# Nanobody variants against a DUF1934 domain-containing protein

The target was a DUF1934 domain-containing protein from Erysipelotrichaceae.

Target sequence: MHQHLYTKESQDLYVGEATYDIYDDYEQISYQELDGAKVTLRVYDDHAQIERVGDVHSILTFKENDDTTNLIKSEYGDMNIDLFTHLYRKSDNQVIIAYDVLQSHEHDGFKITFTMKGDLNEYN

Starting nanobody (VHH) binder, numbered sequentially along the chain: EVQLVESGGGLVQPGRSLTLSCAASGFIFSTTIYGWYRQAPGKQRELVAAILVGSTIYADSVKGRFTISRDNAKNSIYLQMNSLRPEDTALYYCAAIHIFRLRHYWGQGTQVTVSS

The predicted pose of the binder on its target:
Amino acid sequence: MHQHLYTKESQDLYVGEATYDIYDDYEQISYQELDGAKVTLRVYDDHAQIERVGDVHSILTFKENDDTTNLIKSEYGDMNIDLFTHLYRKSDNQVIIAYDVLQSHEHDGFKITFTMKGDLNEYN
Amino acid sequence: EVQLVESGGGLVQPGRSLTLSCAASGFIFSTTIYGWYRQAPGKQRELVAAILVGSTIYADSVKGRFTISRDNAKNSIYLQMNSLRPEDTALYYCAAIHIFRLRHYWGQGTQVTVSS
Repeated sequence: MHQHLYTKESQDLYVGEATYDIYDDYEQISYQELDGAKVTLRVYDDHAQIERVGDVHSILTFKENDDTTNLIKSEYGDMNIDLFTHLYRKSDNQVIIAYDVLQSHEHDGFKITFTMKGDLNEYN
Repeated sequence: EVQLVESGGGLVQPGRSLTLSCAASGFIFSTTIYGWYRQAPGKQRELVAAILVGSTIYADSVKGRFTISRDNAKNSIYLQMNSLRPEDTALYYCAAIHIFRLRHYWGQGTQVTVSS
């Protein structure tokens, strides 16, 4: 699985193996980063959720043309980040999310692309 | 290249105020958690305050006395410390964490001494 995190420039965050699971309301892709953090992408019909469990526990929700308030949990307490999602697209092998952080930076834009290659069932 | 440079420490009397500054470079400011930590002699490093975009958190021991803030134009993070107490004496560190990369970056620290 290829995952790309973009700001104004693209870069790879993770390339490697992932687990694919199907649930009633969403599909789930899970992988572990080299530092041990667990990343879970949940793909719903109208939104996506990215959960990362590491030094901090973040849950980001991306719903096209909508604002979300997203929780960042830590041993230090909870923080929030507000996002606006410009684009949410899903296909058989790709999920694309383009979004802004709503506070203070009028031209900050980010793009995350998840690209799944091969037979994900090999890892279930 | 990521750098954090603290300044503003010093010797102050109890009850007085002090402002710490942290100059940050090489970060995407909107998605970075900035924090102030402190370490007193013989103690573990502890969180004092953190800021992420529009959210802040504070250790219970400093709530109501300390304020973290940031200035995006100057790429700087501040800690306003009011009503200082002897127990606030510590080496204060600026730290940064990108929410997607979990790489911690630390400054070298600035000493705050509160002496009666």

All structures and effects on binding described here came from computational prediction rather than laboratory measurement.

## Step 1: V53P/L102V

Applied to the starting design, V53P/L102V was predicted to disfavor binding. Binder V53, in CDR2, had rested against target I81, V101 and Q103, and binder L102, in CDR3, against target R52, G54 and D55. The variant could not be placed reliably on the target, so its contacts were unknown, and neither swap could be blamed individually. The starting sequence remained the working design.

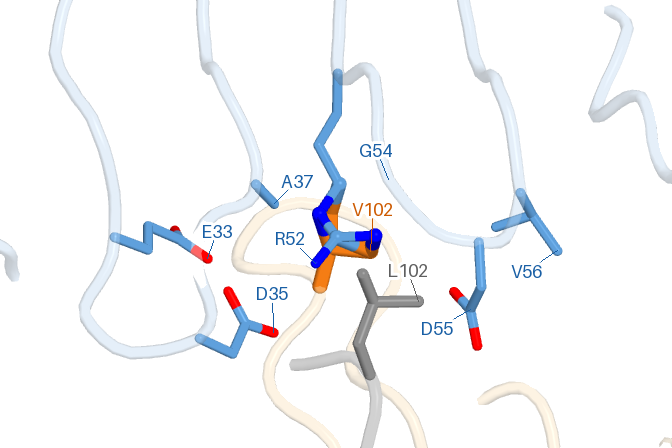
L102V is shown near target D35, R52, G54 and D55, with the old side chain in gray, the new one in orange and target residues in blue. Each close-up shows one of several predicted models, with close polar atoms joined by dashes; the description keeps to bonds found in a majority of the models.

## Step 2: R101S

Taken alone, the R101S variant was predicted to bind more tightly than the working design. In CDR3, the arginine's hydrogen bond to target Q11 gave way to one between the serine backbone and target R52, and binder H104 gained a hydrogen bond to target D55. Removing a long, positive side chain near the positive target R52 may have let the loop settle more comfortably. The swap was carried forward.

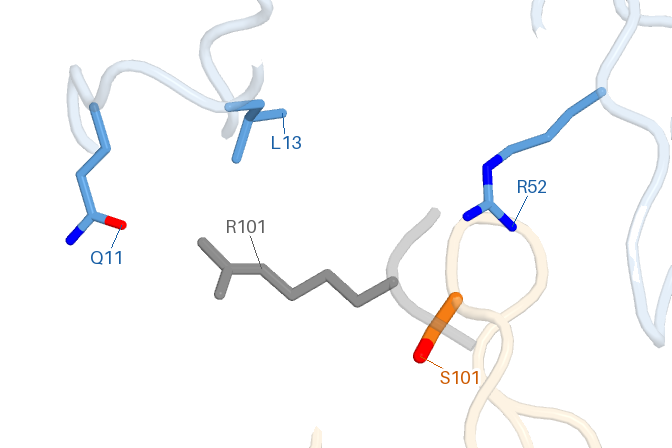
R101S is shown with target Q11, L13 and R52.

## Step 3: I57N

For I57N, the predicted outcome was a gain of affinity. The CDR2 isoleucine had lain against target Y76, G77 and M79, whereas asparagine hydrogen-bonded to the backbone of target Y76. An amide plausibly suited this loop because it could satisfy a polar backbone group. Binder A50, V53 and A95 also gained packing, while binder T31 and H104 lost contact with target F110 and D55, respectively. I57N joined the working design.

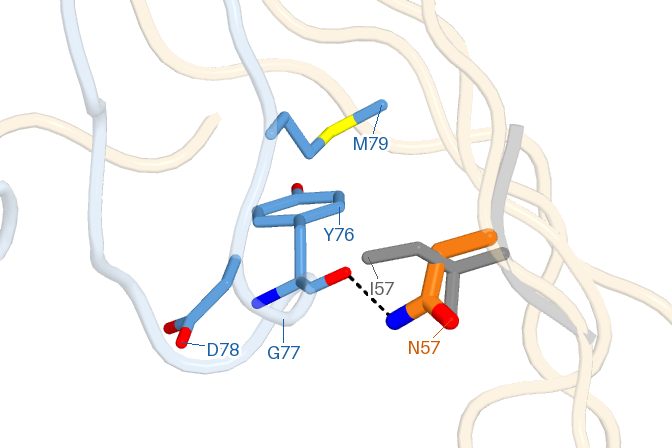
I57N is shown with target Y76, G77, D78 and M79.

## Step 4: L102D

Under L102D, the modelled interface became much stronger. The CDR3 leucine had packed against target D35, G36, G54 and D55, a polar setting for a hydrocarbon side chain. Aspartate stayed against target G54 and D55, formed a salt bridge with target R52 and hydrogen-bonded to the backbone of target D55 and V56. These interactions apparently outweighed repulsion from the nearby acidic side chains of target D35 and D55. Binder T31, I33 and I99 gained packing, while binder V53 and F100 each lost some. The swap was kept.

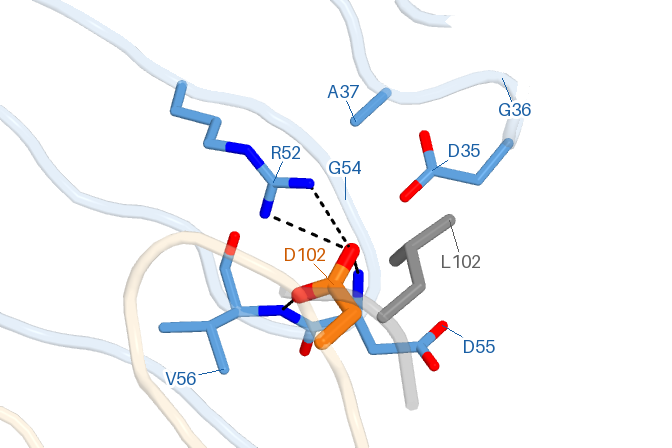
L102D is shown with target D35, R52, G54, D55 and V56.

## Step 5: F29V

With the working design as the baseline, F29V left predicted affinity about the same. The CDR1 phenylalanine had only grazed target D108, and valine made no persistent contact, suggesting that the ring had contributed little to the interface. The swap was not kept.

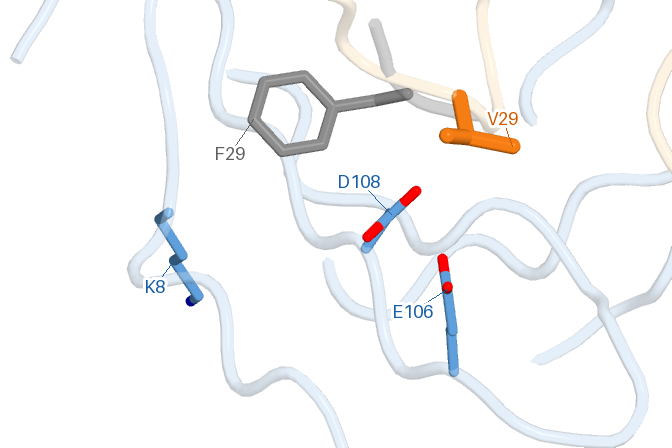
F29V is shown with target K8, E106 and D108.

## Step 6: F100L

Given F100L, computed binding stayed roughly level. The CDR3 phenylalanine had packed against target L60 and bonded through its backbone to target R52, while leucine only brushed target R52, L60 and Y99. Binder S30 also lost its hydrogen bond to target D108. New packing between binder L52 and target I81 may have compensated, but the contacts did not clearly explain the tolerance. The working design retained F100.

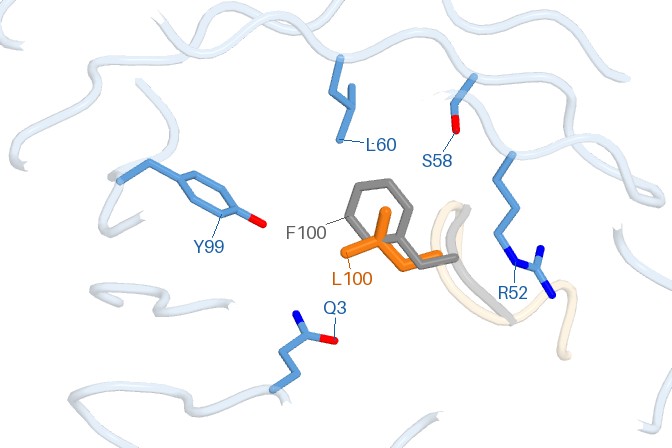
F100L is shown with target R52, S58, L60 and Y99.

## Step 7: S101G

Applied to the working design, S101G was predicted to be about neutral for binding. Serine had made only glancing contact with target D35 and R52, as glycine did with target R52 and V56, and gains elsewhere came with losses. This suggested that the earlier benefit at this CDR3 position owed more to removing arginine than to adding a hydroxyl. Glycine was not adopted.

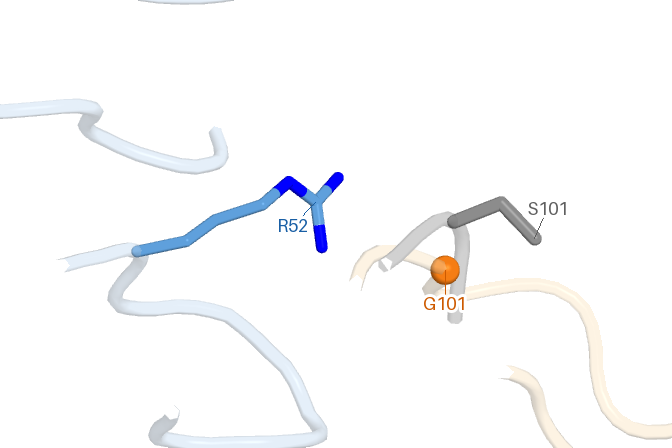
S101G is shown with target R52.

## Step 8: G54R/S101T

Taken as a pair, G54R/S101T gave a variant expected to bind more tightly than the working design. In CDR2, arginine lay against target Q103, which glycine had scarcely reached. In CDR3, threonine remained as loosely associated with target D35 and R52 as serine had been. Binder L52 gained packing with target I81, and binder H104 regained its hydrogen bond to target D55. The arginine's reach offered one possible explanation, but neither swap was tested separately. Both were carried forward.

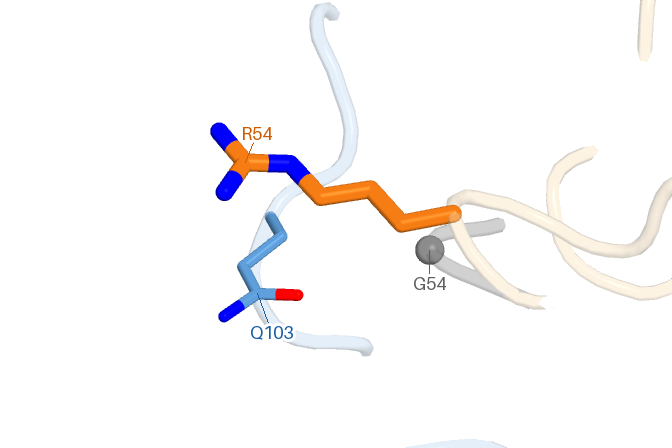
G54R is shown with target Q103.

## Step 9: I33F/S55M

For I33F/S55M, the predicted outcome was a large loss of affinity. In CDR1, phenylalanine kept the isoleucine's contacts with target Y76 and M79 and extended to target I72 and S74. In CDR2, methionine still met target M79 and N80 but lacked the serine's hydrogen bond to the N80 backbone. Binder A50 and A95 lost their packing with target M79 and Y76, respectively, although binder R70 gained a hydrogen bond to target Q103. Crowding of a snug patch, the missing backbone bond or both could have been responsible. Neither swap was kept.

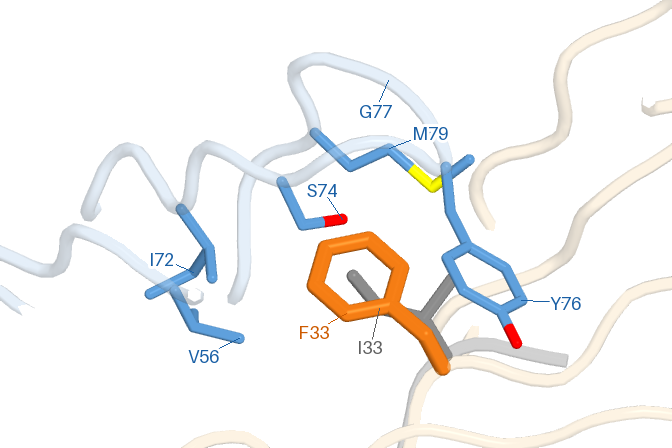
I33F is shown with target I72, S74, Y76 and M79.

## Step 10: I99M

Under I99M, the modelled interface became neither appreciably stronger nor weaker. Methionine preserved the CDR3 isoleucine's packing with target V56 and I72 and also reached target I81. This hydrophobic patch seemed to accommodate a flexible chain without rewarding its extra length. The working design retained I99.

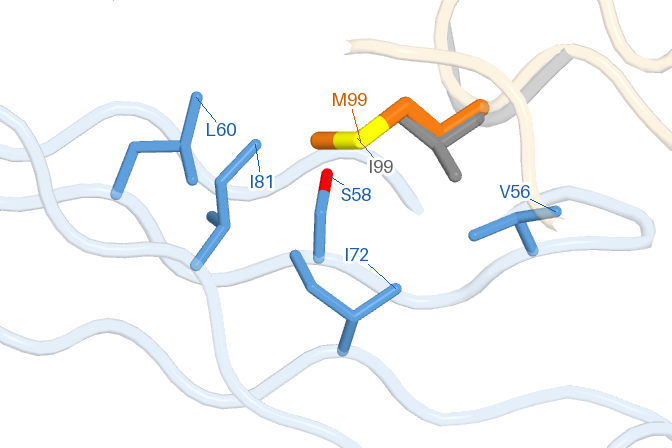
I99M is shown with target V56, I72 and I81.

## Step 11: H104N

Relative to the working design, H104N kept predicted affinity near baseline. The CDR3 histidine had hydrogen-bonded to target D55, whereas asparagine merely skimmed target E75 and Y76. Binder Y37 lost its hydrogen bond to target E75, and binder V53 gained packing with target S104. The lost bonds may have been worth little because water could replace them. The swap was set aside.

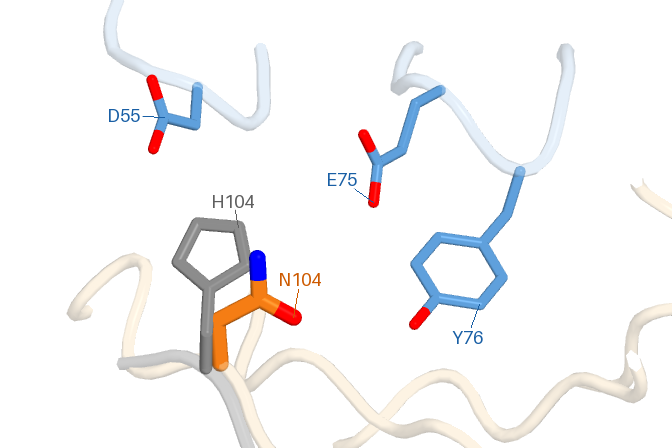
H104N is shown with target D55, E75 and Y76.

## Step 12: I51L

Given I51L, predicted binding stayed about level. Both isomers made only marginal contact with target M79 from this CDR2 position, consistent with a minor role at the interface. A new salt bridge between binder R70 and target E106 brought no evident benefit, and the working design was unchanged.

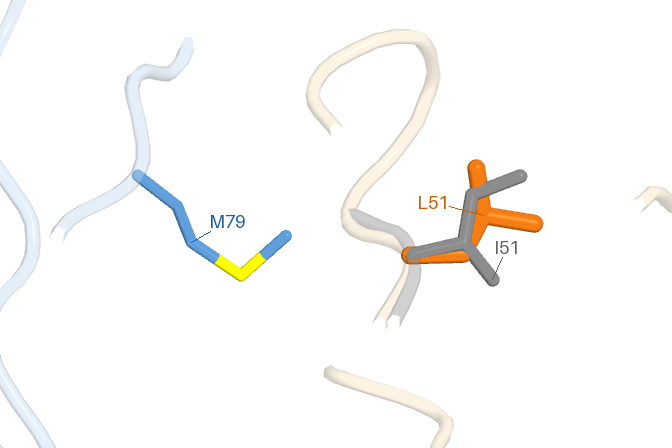
I51L is shown with target M79.

## Step 13: F27W

Applied to the working design, F27W was computed to be essentially binding-neutral. Like phenylalanine, the larger tryptophan hardly engaged target K8, so this CDR1 position probably lay too far toward the rim for ring size to matter. Binder N72 gained a hydrogen bond to the backbone of target S104. The swap was not adopted.

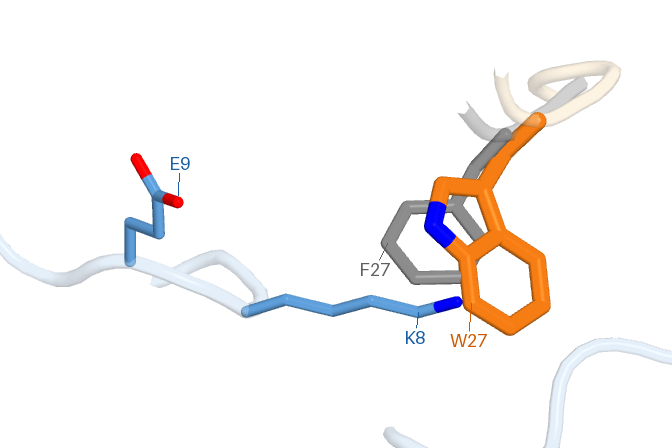
F27W is shown with target K8 and E9.

## Step 14: I99F

Taken alone, the I99F variant was predicted to bind less tightly than the working design. Phenylalanine kept the contacts with target V56 and I72 and added target I81, just as methionine had, so those partners alone did not explain the loss. Binder I33 lost its packing with target M79, and binder H104 switched its hydrogen bond from target D55 to Y76, while binder V53 and N72 gained contact with target S104. The rigid ring may have shifted the binder where a flexible chain could adapt. Isoleucine was retained.

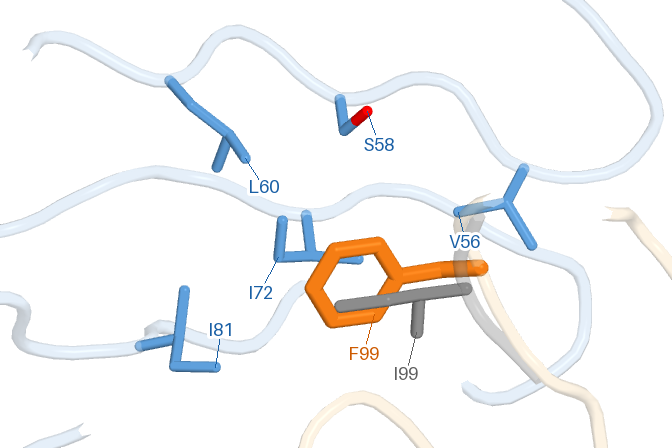
I99F is shown with target V56, L60, I72 and I81.

## Step 15: I97V

For I97V, the predicted outcome was no appreciable change in affinity. Valine sat against target V56 and Y76 as the CDR3 isoleucine had, suggesting that the shorter branched side chain covered this surface adequately. The swap was not carried forward.

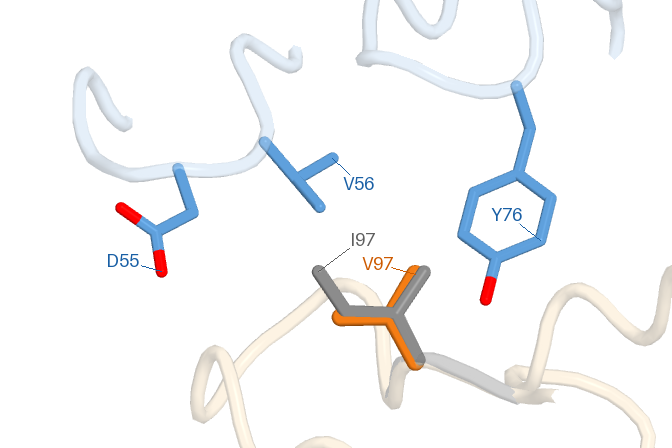
I97V is shown with target D55, V56 and Y76.

## Step 16: T31V

Under T31V, the predicted strength of the interface was about unchanged. Threonine and the similarly shaped valine both leaned on target F110, so this CDR1 contact probably did not depend on the hydroxyl. Binder N72 gained a hydrogen bond to the target S104 backbone, while binder L52 lost its packing with target I81. The working design retained T31.

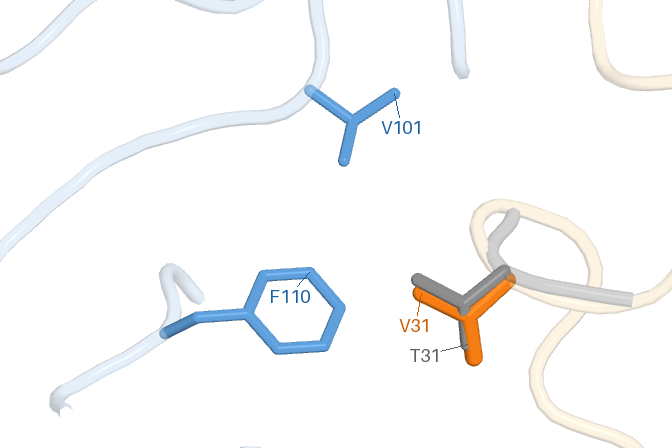
T31V is shown with target V101 and F110.

## Step 17: T31I/A95Y

With the working design as the baseline, T31I/A95Y lowered predicted affinity. Binder position 31 still met target F110, and binder position 95, in CDR3, still met target Y76. However, target Y76 lost its packing with binder A50 and its hydrogen bond to the binder A96 backbone, and binder L52 parted from target I81. New hydrogen bonds to target E106 and D78 did not make up the difference. The introduced tyrosine may have crowded target Y76, but a cost from T31I could not be excluded. Both swaps were dropped.

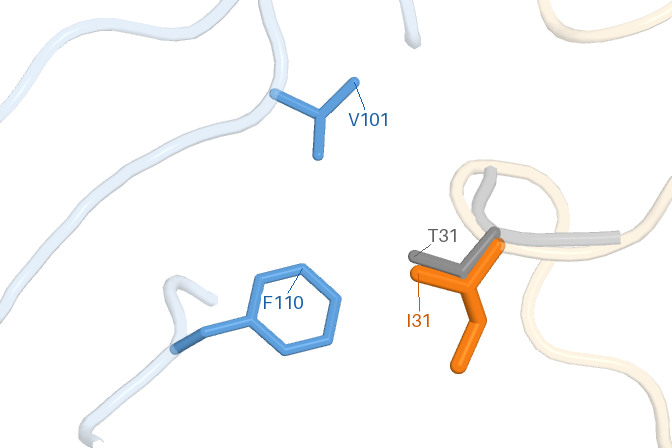
T31I is shown with target V101 and F110.

## Step 18: T56L

Given T56L, modelled binding stayed roughly level. Neither threonine nor leucine did more than graze target M79 from this CDR2 position, so the added hydrophobic surface apparently went unused. Binder L52 lost its packing with target I81 at no evident cost. The swap was not kept.

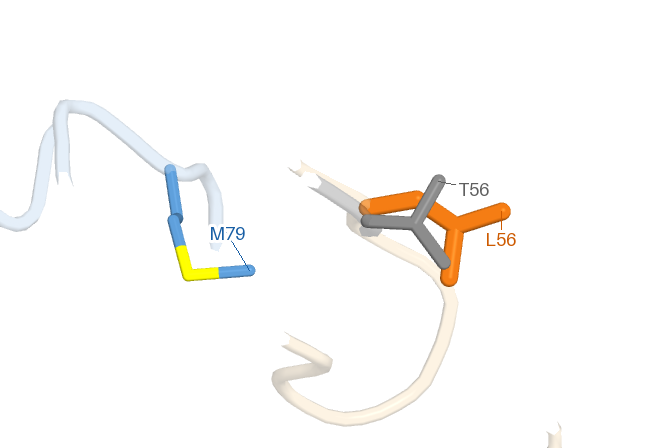
T56L is shown with target M79.

## G54R/I57N/R101T/L102D

The best design was the one reached in step 8. It differed from the start by G54R/I57N/R101T/L102D, had a confidently modelled interface and was predicted to bind far better.

Final sequence: EVQLVESGGGLVQPGRSLTLSCAASGFIFSTTIYGWYRQAPGKQRELVAAILVRSTNYADSVKGRFTISRDNAKNSIYLQMNSLRPEDTALYYCAAIHIFTDRHYWGQGTQVTVSS

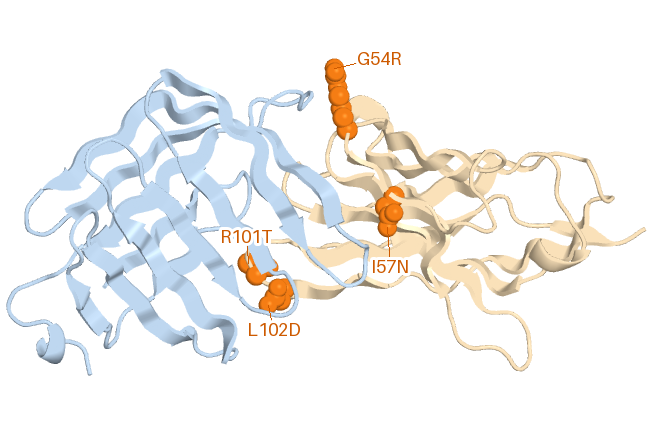
The whole final complex is shown with the target in pale blue, the binder in pale orange and the side chains that differ from the start as orange spheres.

## What the predictions favored

The predictions favored short polar side chains where the target's loops offered backbone partners. The largest gain came from aspartate at binder position 102, which engaged target R52 and the backbone of target D55 and V56 despite nearby negative charge. Asparagine at binder position 57 likewise suited the target Y76 backbone. A small residue was preferred to arginine at binder position 101, and arginine at binder position 54 was favored in combination with T101.

The hydrophobic part of the interface rested on target V56, I72, Y76, M79 and I81, covered by binder I33, Y37, L47, A50, L52, V53, A95, I97 and I99. The predictions accepted isoleucine or valine at binder position 97 and isoleucine or methionine at 99. Nearby, they accepted threonine or valine at binder position 31, facing target F110, and phenylalanine or leucine at 100, facing target L60. The swaps tried at binder positions 27, 29, 51, 56 and 104 made little difference.

The main thing to avoid appeared to be added bulk over the hydrophobic patch. Every variant placing an aromatic ring at binder position 33, 95 or 99 lost predicted affinity, although only I99F was tested alone. With the same caution about paired swaps, the predictions supported keeping binder S55, with its hydrogen bond to the target N80 backbone, and avoiding V53P/L102V.